Engineer: The target is the Fe-S assembly protein IscX: MNLKWQDAEDIAIRLAEEHPDTDPLTVRFTDLHAWVVALPEFTDDPKKSNEKILEAIQMAWHEEYQDSRS
The starting design is an antibody Fv: VH: EVQLVESGGGLVQPGRSLRLSCTASGFTGTHQLTSWVRQAPGKGLEWVAEIEQTLLKQHTEYAESVKGRFTISRDDSKSIVYLQMNSLRTEDTALYYCTRDHEEPVGDDPDDDEFGIVWGKGTTVTVSS VL: DIQMTQSPSSVSASVGDRVTITCRASQSVDFYLNWYQQKPGKAPKLLIYAADDLASGVPSRFSGSGSGTDFTLTISSLQPEDFASYFCQQIYSLPRTFGGGTKVEME

Predicted starting complex, target first:
């Protein structure tokens, strides 16, 4: 699967798998960017993120995190 | 159109405190990373502290040389980032710059915005007996 | 901490020369590297971000290359306004370390 910046929900699933004990709301956007780009499935231009994209990913990852705790 | 202006520098004795302000204008968004960087006379650049607002949390980080003495904070209602500098030492003498990441508009599409970093002109802190 | 080693520390050059400045990281910083220009008495100015992207308003004679640990800033044909100091900075990890700088001065 080829993940693009707009695939916030699929990226969030992968982040939850790679960082299962990390509360997403504690993650800085500078770290979040690096962790998304480091995903093997990520194939988008690393330089084409923006604030709204990172917010969407963090929110989606937060939802995954909450689901895993229930 | 975007601008950062630092203020609050001065001459102080060791052990005293100063509060620097970084006033921002022309920026949009609330999650931009703001940093303090200093340059001692005739020396290179040293990252000092940063503050980033993410979705629901503020994150602050400090250089080891200032940790416990300096505190970065922000007041979004005034568009100001502060650096509270306590227990100042002579080695804190420097020109202090604030910097901020920003997304510079290109055309009407936000996906076309370009990354930028704005620097202020700096404010001088001299710590001397 | 990731150490950023810049070389040369200074270079004497003439208008029209090609100037190459290198920056080496003590461990990989991927592409999270910026280049700045600083003229005497002025604040630094962003030239290159993400290793090879030109900042807005920067002349095309400036270019960046590299990834991981080895990075290069190139000025293809030096102009009189390019005599300045140049710094790299990694923003991959904390602390966000700068290189020691390279002074480009008139021969």
């Amino acid at each position: 699967m080829n993940l693009k910046w707009q695939d916030a929900e699929d990226i969030a699933i992968r982040l939850a798998e790679e960082h299962p004990d990390t509360d997403p709301l504690t993650v800085r956007f500078t770290d979040l960017h690096a962790w998304v780009v480091a995903l093997p499935e990520f194939t988008d231009d690393p330089k084409k993120s923006n604030e709204k994209i990172l917010e969407a990913i963090q929110m989606a990852w937060h939802e995954e995190y909450q689901d895993s705790r229930s | 159109e975007v601008q950062l202006v630092e203020s609050g520098g001065g001459l102080v004795q060791p052990g005293r405190s100063l509060r620097l302000s970084c006033t921002a204008s022309g920026f949009t968004g609330t999650h931009q990373l703001t940093s303090w960087v200093r340059q001692a006379p005739g020396k290179g650049l040293e990252w000092v502290a940063e503050i980033e607002q993410t979705l629901l949390k503020q994150h602050t980080e400090y250089a080891e040389s200032v940790k416990g003495r300096f505190t970065i904070s922000r007041d979004d209602s005034k568009s100001i980032v502060y650096l509270q500098m306590n227990s100042l030492r002579t080695e804190d003498t420097a020109l202090y710059y604030c910097t901020r990441d920003h997304e510079e508009p290109v055309g009407d599409d936000p996906d076309d915005d370009e990354f930028g970093i704005v620097w202020g002109k700096g404010t001088t802190v001299t710590v001397s007996s | 901490d990731i150490q950023m080693t810049q070389s040369p520390s200074s270079v004497s050059a003439s208008v029209g020369d090609r100037v190459t400045i290198t920056c080496r990281a003590s461990q990989s910083v991927d592409f999270y590297l910026n280049w700045y220009q600083q003229k005497p008495g002025k604040a630094p100015k962003l030239l290159i971000y993400a290793a090879d992207d030109l900042a807005s308003g920067v002349p095309s004679r400036f270019s960046g290359s590299g990834s991981g640990t080895d990075f290069t800033l190139t000025i293809s044909s030096l102009q009189p306004e390019d005599f300045a100091s140049y710094f790299c900075q990694q923003i991959y990890s904390l602390p966000r370390t700068f290189g020691g700088g390279t002074k480009v001065e008139m021969e």
How does it sit?

Analyst: All structures and binding effects here are computed, not measured. Numbering runs sequentially along each chain. Heavy-chain CDR-H2 lies against target Leu25, Phe29, Gln58 and Met59, while light-chain Phe31 and Tyr32 meet target His33. Target Arg28 pairs with heavy-chain Glu50 and Glu61, and target Lys47 with light-chain Asp52 and Asp53. Each trial is compared with the parent sequence, meaning the best design so far.

Engineer: Does lysine in place of heavy-chain His31, with tryptophan in place of light-chain Leu94, make a better or worse binder?

Analyst: A worse binder, by prediction. The histidine hydrogen-bonds to target Glu51 and Glu55, and the leucine rests against target Arg28. The variant cannot be placed reliably, so contacts do not explain the loss.

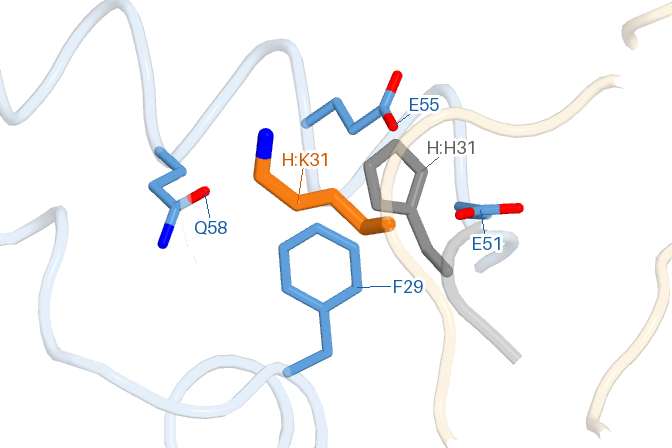
Lysine (orange) in place of heavy-chain His31 (gray), with target Phe29, Glu51 and Glu55 (blue). In every panel, a dashed line is a polar contact in that particular model; the text counts only contacts that most of the models share.

Engineer: What happens to affinity with serine in place of heavy-chain Lys57 and glutamate in place of light-chain Leu94?

Analyst: Predicted affinity rises, and both mutations enter the parent sequence. Serine keeps the contact with target Leu25 and adds a hydrogen bond to target Gln58. Glutamate forms a salt bridge with target Arg28, which leucine only leans on. Either could account for the gain.

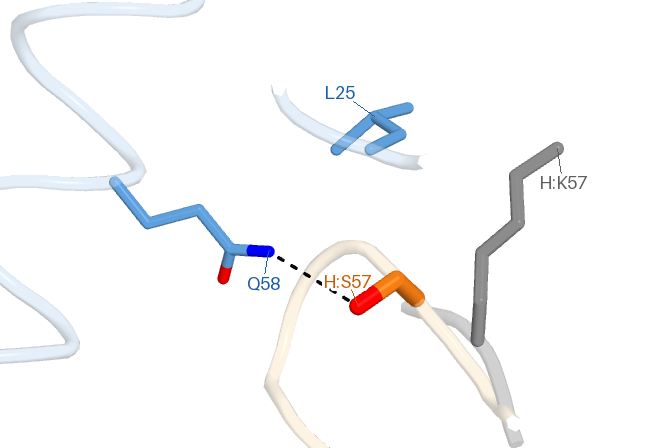
Serine in place of heavy-chain Lys57, with target Leu25 and Gln58.

Engineer: Characterise the effect of tyrosine in place of heavy-chain Glu52 and glutamine in place of heavy-chain Asp111.

Analyst: Unfavourable: modelled binding suffers greatly. The glutamate pairs with target Arg28 and hydrogen-bonds to the backbone of target Phe29, whereas the aspartate is peripheral. That casts suspicion on the tyrosine, but there is no dependable pose to check.

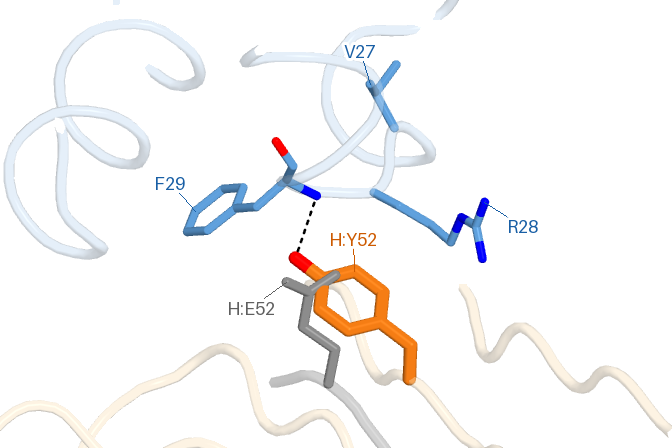
Tyrosine in place of heavy-chain Glu52, with target Arg28 and Phe29.

Engineer: Say we put tyrosine in place of heavy-chain Glu52 and glutamate in place of light-chain Tyr32. Gain, loss, or no real change?

Analyst: A large predicted loss. Besides that heavy-chain glutamate, this removes a tyrosine that packs against and hydrogen-bonds to target His33. Where the replacements sit is uncertain.

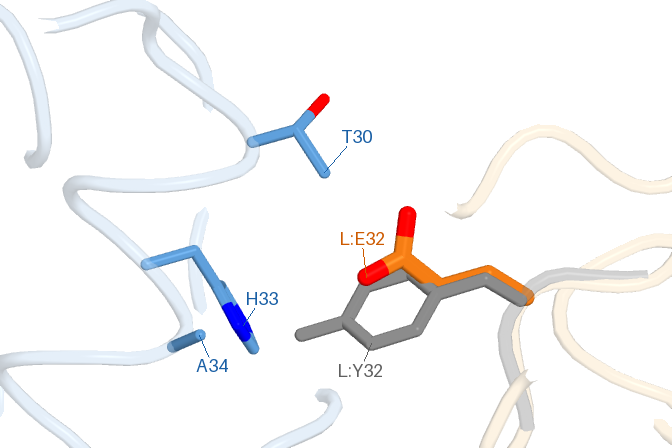
Glutamate in place of light-chain Tyr32, overlaid on the parent pose, with target Thr30, His33 and Ala34.

Engineer: Is the binder better or worse with lysine in place of heavy-chain Ser57 and tryptophan in place of light-chain Tyr92?

Analyst: Far worse, as computed. The serine that bonds to target Gln58 is gone, as is a tyrosine that only grazes target Thr30. No trustworthy pose emerges to separate the effects.

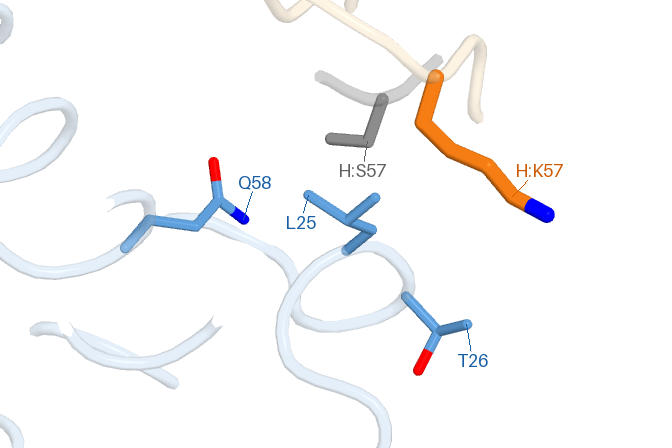
Lysine in place of heavy-chain Ser57, with target Leu25, Thr26 and Gln58.

Engineer: How does affinity respond to isoleucine in place of heavy-chain Leu55 and leucine in place of light-chain Arg96?

Analyst: Predicted affinity holds about steady, so the parent sequence stays. Isoleucine reaches target Leu25, where the old leucine has little contact. Removing the arginine takes a positive charge away from target Arg28, but its replacement finds no lasting partner.

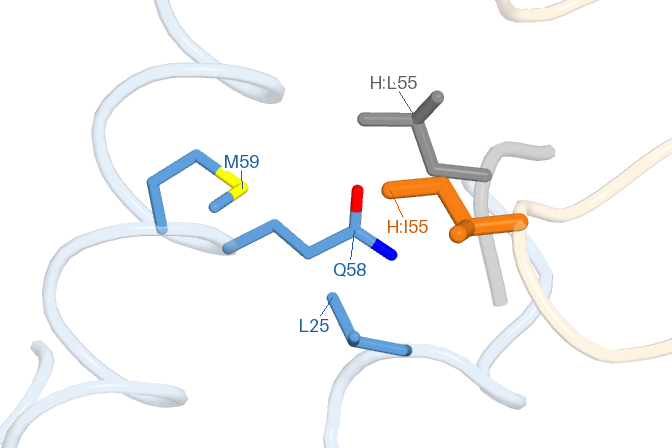
Isoleucine in place of heavy-chain Leu55, the parent overlaid on the new pose, with target Leu25, Gln58 and Met59.

Engineer: Characterise arginine in place of light-chain Tyr92.

Analyst: Favourable: predicted binding improves greatly, and the mutation is kept. Where tyrosine skims target Thr30, this CDR-L3 arginine forms a salt bridge with target Asp31. Its reach and charge probably explain the gain. Light-chain Tyr32 also settles against target Ala34, and light-chain Arg96 hydrogen-bonds to target Thr30.

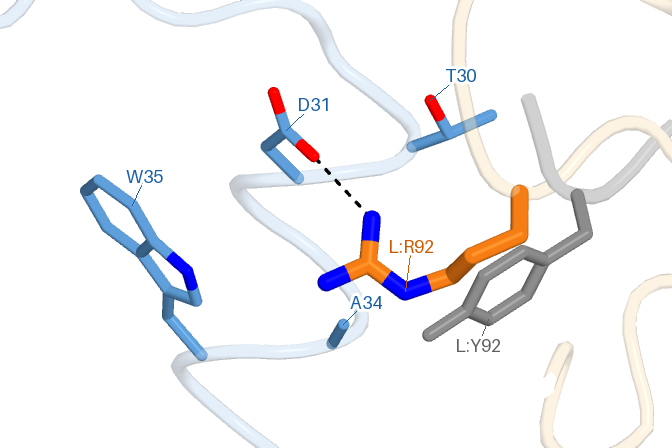
Arginine in place of light-chain Tyr92, with target Thr30, Asp31 and Ala34.

Engineer: Say we put threonine in place of heavy-chain Ser57 and tyrosine in place of light-chain Arg96. Gain, loss, or neither?

Analyst: A large computed loss. Threonine touches target Thr26, giving up serine's contacts with target Leu25 and Gln58. Tyrosine lacks arginine's hydrogen bond to target Thr30. Neither mutation can be blamed alone.

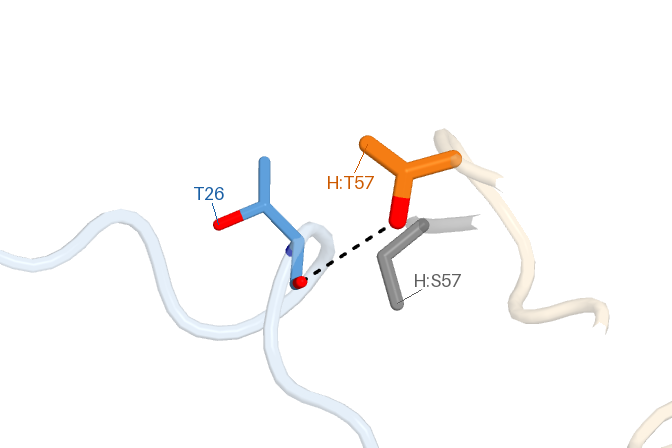
Threonine in place of heavy-chain Ser57, the parent overlaid on the new pose, with target Thr26.

Engineer: Better or worse with leucine in place of heavy-chain Ser57 and tyrosine in place of light-chain Phe31?

Analyst: A far worse binder is predicted. Tyrosine preserves phenylalanine's packing against target His33, Pro46 and Lys47. Leucine sits loosely and has no hydroxyl for target Gln58, making it the likelier cause.

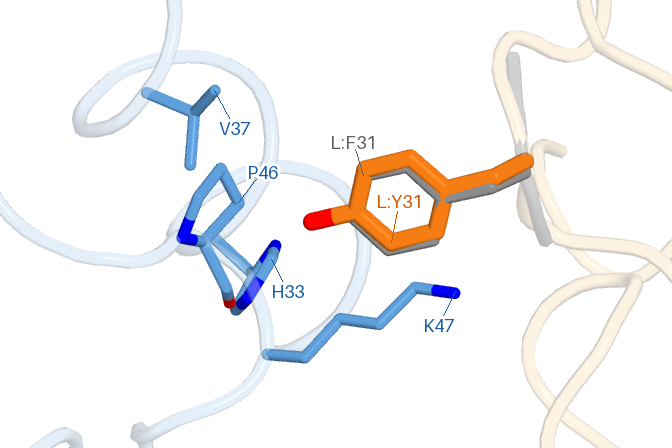
Tyrosine in place of light-chain Phe31, with target His33, Pro46 and Lys47.

Engineer: What happens to affinity with histidine in place of light-chain Phe31?

Analyst: Modelled affinity falls sharply. Histidine only brushes target His33 and Pro46 and loses target Lys47. The smaller, more polar ring apparently covers this patch poorly. Heavy-chain Glu52 also loses its salt bridge to target Arg28.

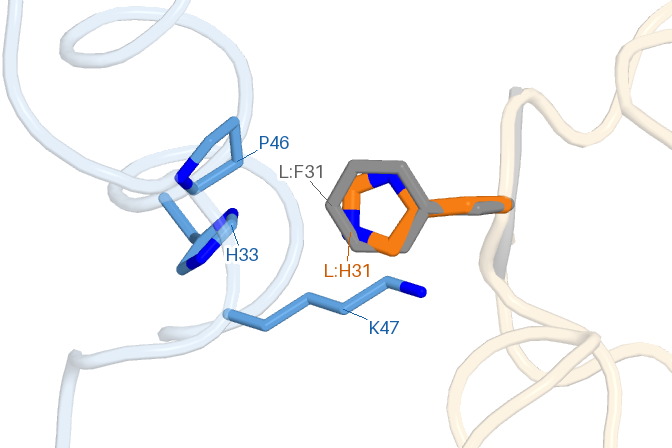
Histidine in place of light-chain Phe31, with target His33, Pro46 and Lys47.

Engineer: Characterise glutamine in place of heavy-chain Glu103 together with valine in place of light-chain Tyr32.

Analyst: Unfavourable: predicted binding suffers badly. Glutamine removes a negative charge beside target Glu51, but loses the hydrogen bond to its backbone and most contact with target Asn50. Valine, probably too short, keeps none of tyrosine's hold on target His33 and Ala34.

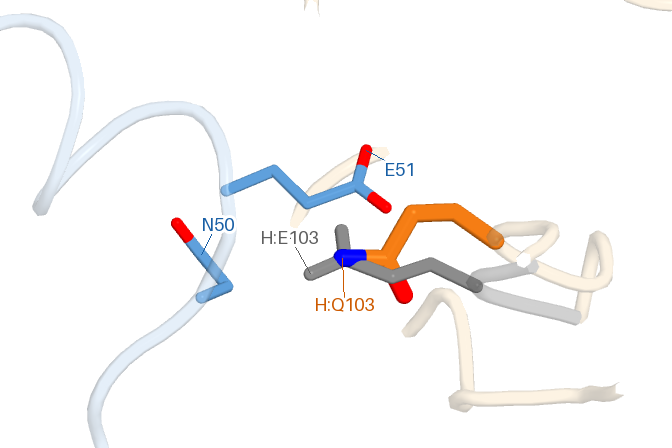
Glutamine in place of heavy-chain Glu103, with target Asn50 and Glu51.

Engineer: Say we put phenylalanine in place of light-chain Tyr32. Gain, loss, or no real change?

Analyst: A large predicted loss. The ring still meets target His33, but the hydrogen bonds to that residue and the backbone of target Ala34 vanish. So does the salt bridge from light-chain Arg92 to target Asp31. Only a hydroxyl is removed, suggesting that it steadies the surrounding contacts too.

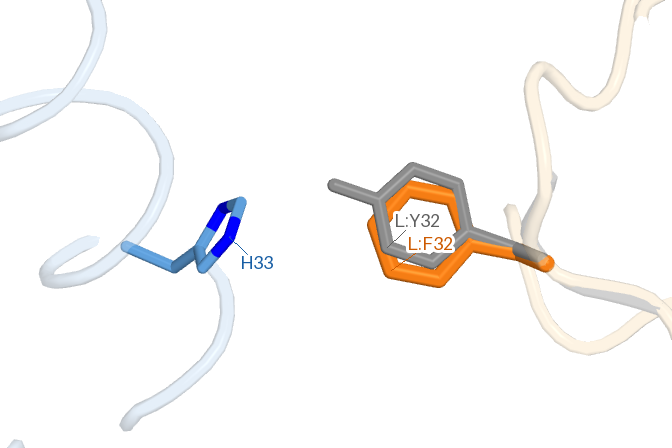
Phenylalanine in place of light-chain Tyr32, the parent overlaid on the new pose, with target His33.

Engineer: Does valine in place of heavy-chain Asp113, with leucine in place of light-chain Arg96, make a better or worse binder?

Analyst: A better binder, as modelled, and both join the parent sequence. Valine just reaches target Asn50, where aspartate has no stable contact, and nearby heavy-chain Asp111 gains bonds to target Asn50 and Lys52. Leucine gives up the hydrogen bond to target Thr30 but may ease repulsion with target Arg28. Its earlier pairing shows no net gain, so credit remains unassigned.

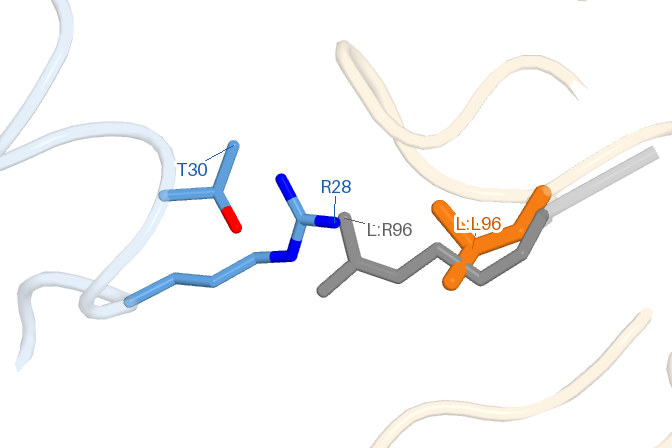
Leucine in place of light-chain Arg96, with target Arg28 and Thr30.

Engineer: What happens to affinity with alanine in place of heavy-chain Glu103 and phenylalanine in place of light-chain Tyr32?

Analyst: Computed affinity falls steeply. Alanine loses glutamate's grip on target Asn50 and Glu51. Phenylalanine again forfeits the hydrogen bonds to target His33 and Ala34, which may suffice to explain the fall.

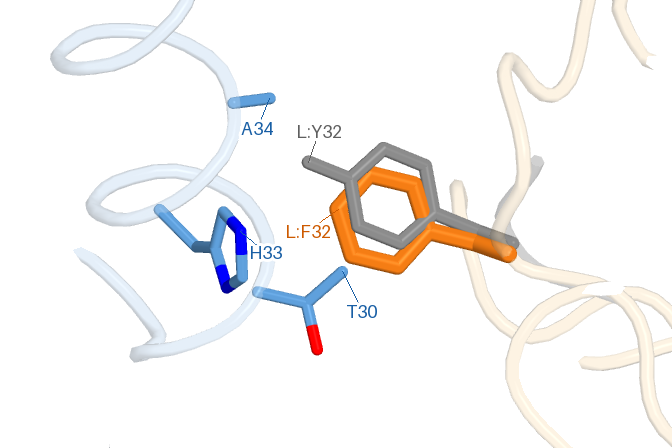
Phenylalanine in place of light-chain Tyr32, with target Thr30, His33 and Ala34.

Engineer: Characterise aspartate in place of light-chain Arg92.

Analyst: Unfavourable: expected binding suffers greatly. The backbone hydrogen bond to target Arg28 survives, but the salt bridge to target Asp31 is lost, supporting a need for positive charge here. Heavy-chain Glu50 also stops pairing with target Arg28.

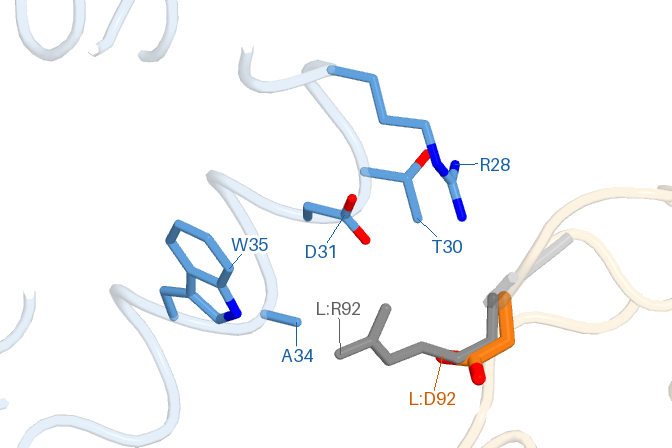
Aspartate in place of light-chain Arg92, with target Arg28 and Asp31.

Engineer: Say we put histidine in place of light-chain Tyr32 and isoleucine in place of light-chain Ser93. Gain, loss, or neither?

Analyst: A large modelled loss. Histidine scarcely reaches target His33 and makes neither of tyrosine's hydrogen bonds. Isoleucine loses only a faint contact with target Arg28, so histidine is the stronger suspect.

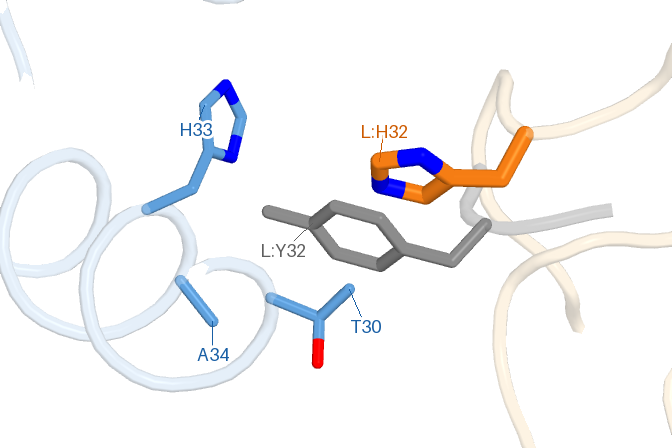
Histidine in place of light-chain Tyr32, with target Thr30, His33 and Ala34.

Engineer: Better or worse with lysine in place of heavy-chain Glu52 and phenylalanine in place of light-chain Tyr32?

Analyst: Far worse, by prediction. Lysine trades the hydrogen bond to target Phe29's backbone for a salt bridge with target Glu51, while heavy-chain His31 loses contacts with both. Phenylalanine's missing hydroxyl is already costly alone, leaving lysine's share unclear.

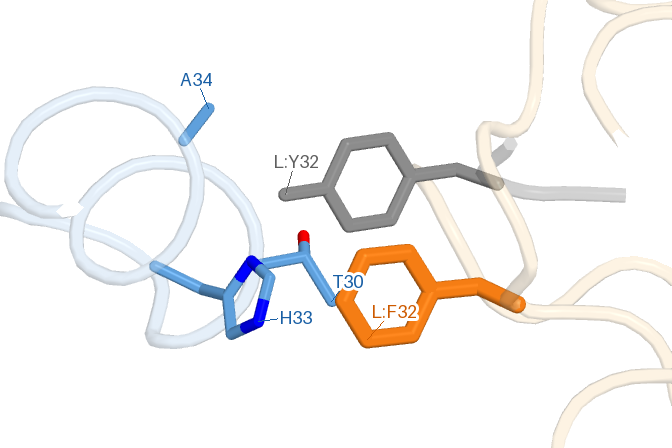
Phenylalanine in place of light-chain Tyr32, with target Thr30, His33 and Ala34.

Engineer: How does affinity respond to valine in place of both heavy-chain Glu52 and heavy-chain Ser57?

Analyst: Predicted affinity falls a long way. The first valine loses target Phe29, and the second keeps target Leu25 but not the bond to target Gln58. Nonpolar side chains cannot replace either hydrogen bond, which plausibly explains the result.

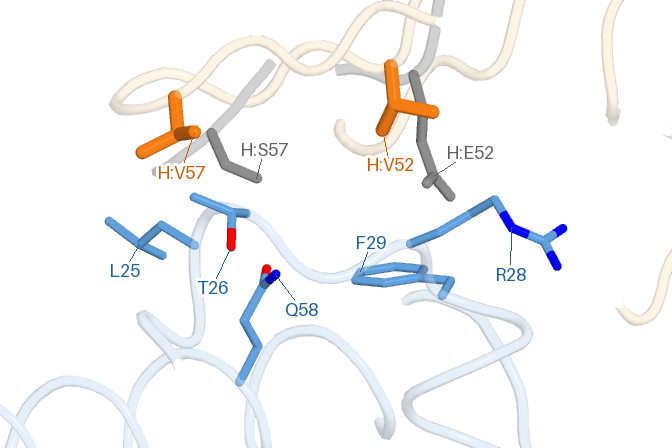
Valines in place of heavy-chain Glu52 and Ser57, with target Leu25, Arg28, Phe29 and Gln58.

Engineer: Which design is best overall?

Analyst: The one with heavy-chain Ser57 and Val113 and light-chain Arg92, Glu94 and Leu96. Its interface is confidently modelled, and it is predicted to bind far better than the start.
Its sequence is: VH: EVQLVESGGGLVQPGRSLRLSCTASGFTGTHQLTSWVRQAPGKGLEWVAEIEQTLLSQHTEYAESVKGRFTISRDDSKSIVYLQMNSLRTEDTALYYCTRDHEEPVGDDPDDVEFGIVWGKGTTVTVSS VL: DIQMTQSPSSVSASVGDRVTITCRASQSVDFYLNWYQQKPGKAPKLLIYAADDLASGVPSRFSGSGSGTDFTLTISSLQPEDFASYFCQQIRSEPLTFGGGTKVEME

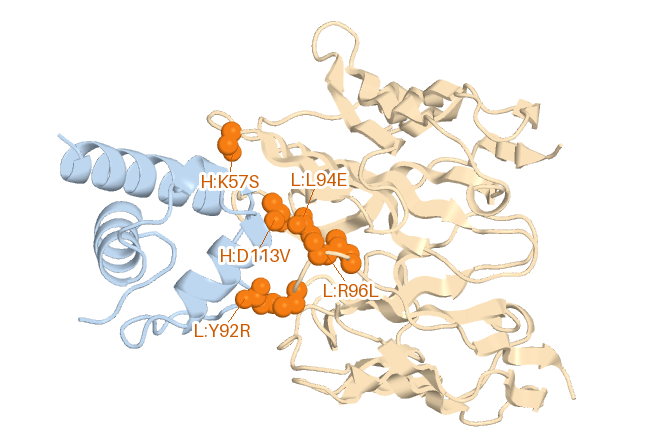
The final complex, target pale blue and binder pale orange, with side chains that differ from the start as orange spheres.

Engineer: What does this target want from a binder?

Analyst: Single mutations give the clearest evidence. The predictions favour light-chain Arg92 opposite target Asp31, light-chain Tyr32 with its hydroxyl at target His33 and Ala34, and the nonpolar ring of light-chain Phe31 across target His33, Pro46 and Lys47.

Paired mutations suggest, less firmly, a small hydroxyl side chain at heavy-chain position 57 for target Gln58, an acid at light-chain position 94 for target Arg28, and glutamates at heavy-chain positions 52 and 103 for the target backbone. Valine at heavy-chain position 113 and leucine at light-chain position 96 are favoured together.

The predictions argue against reversing the charge of light-chain Arg92, shrinking either CDR-L1 aromatic, or enlarging heavy-chain Ser57. Even a conservative swap can be costly when it removes a hydrogen-bonding group.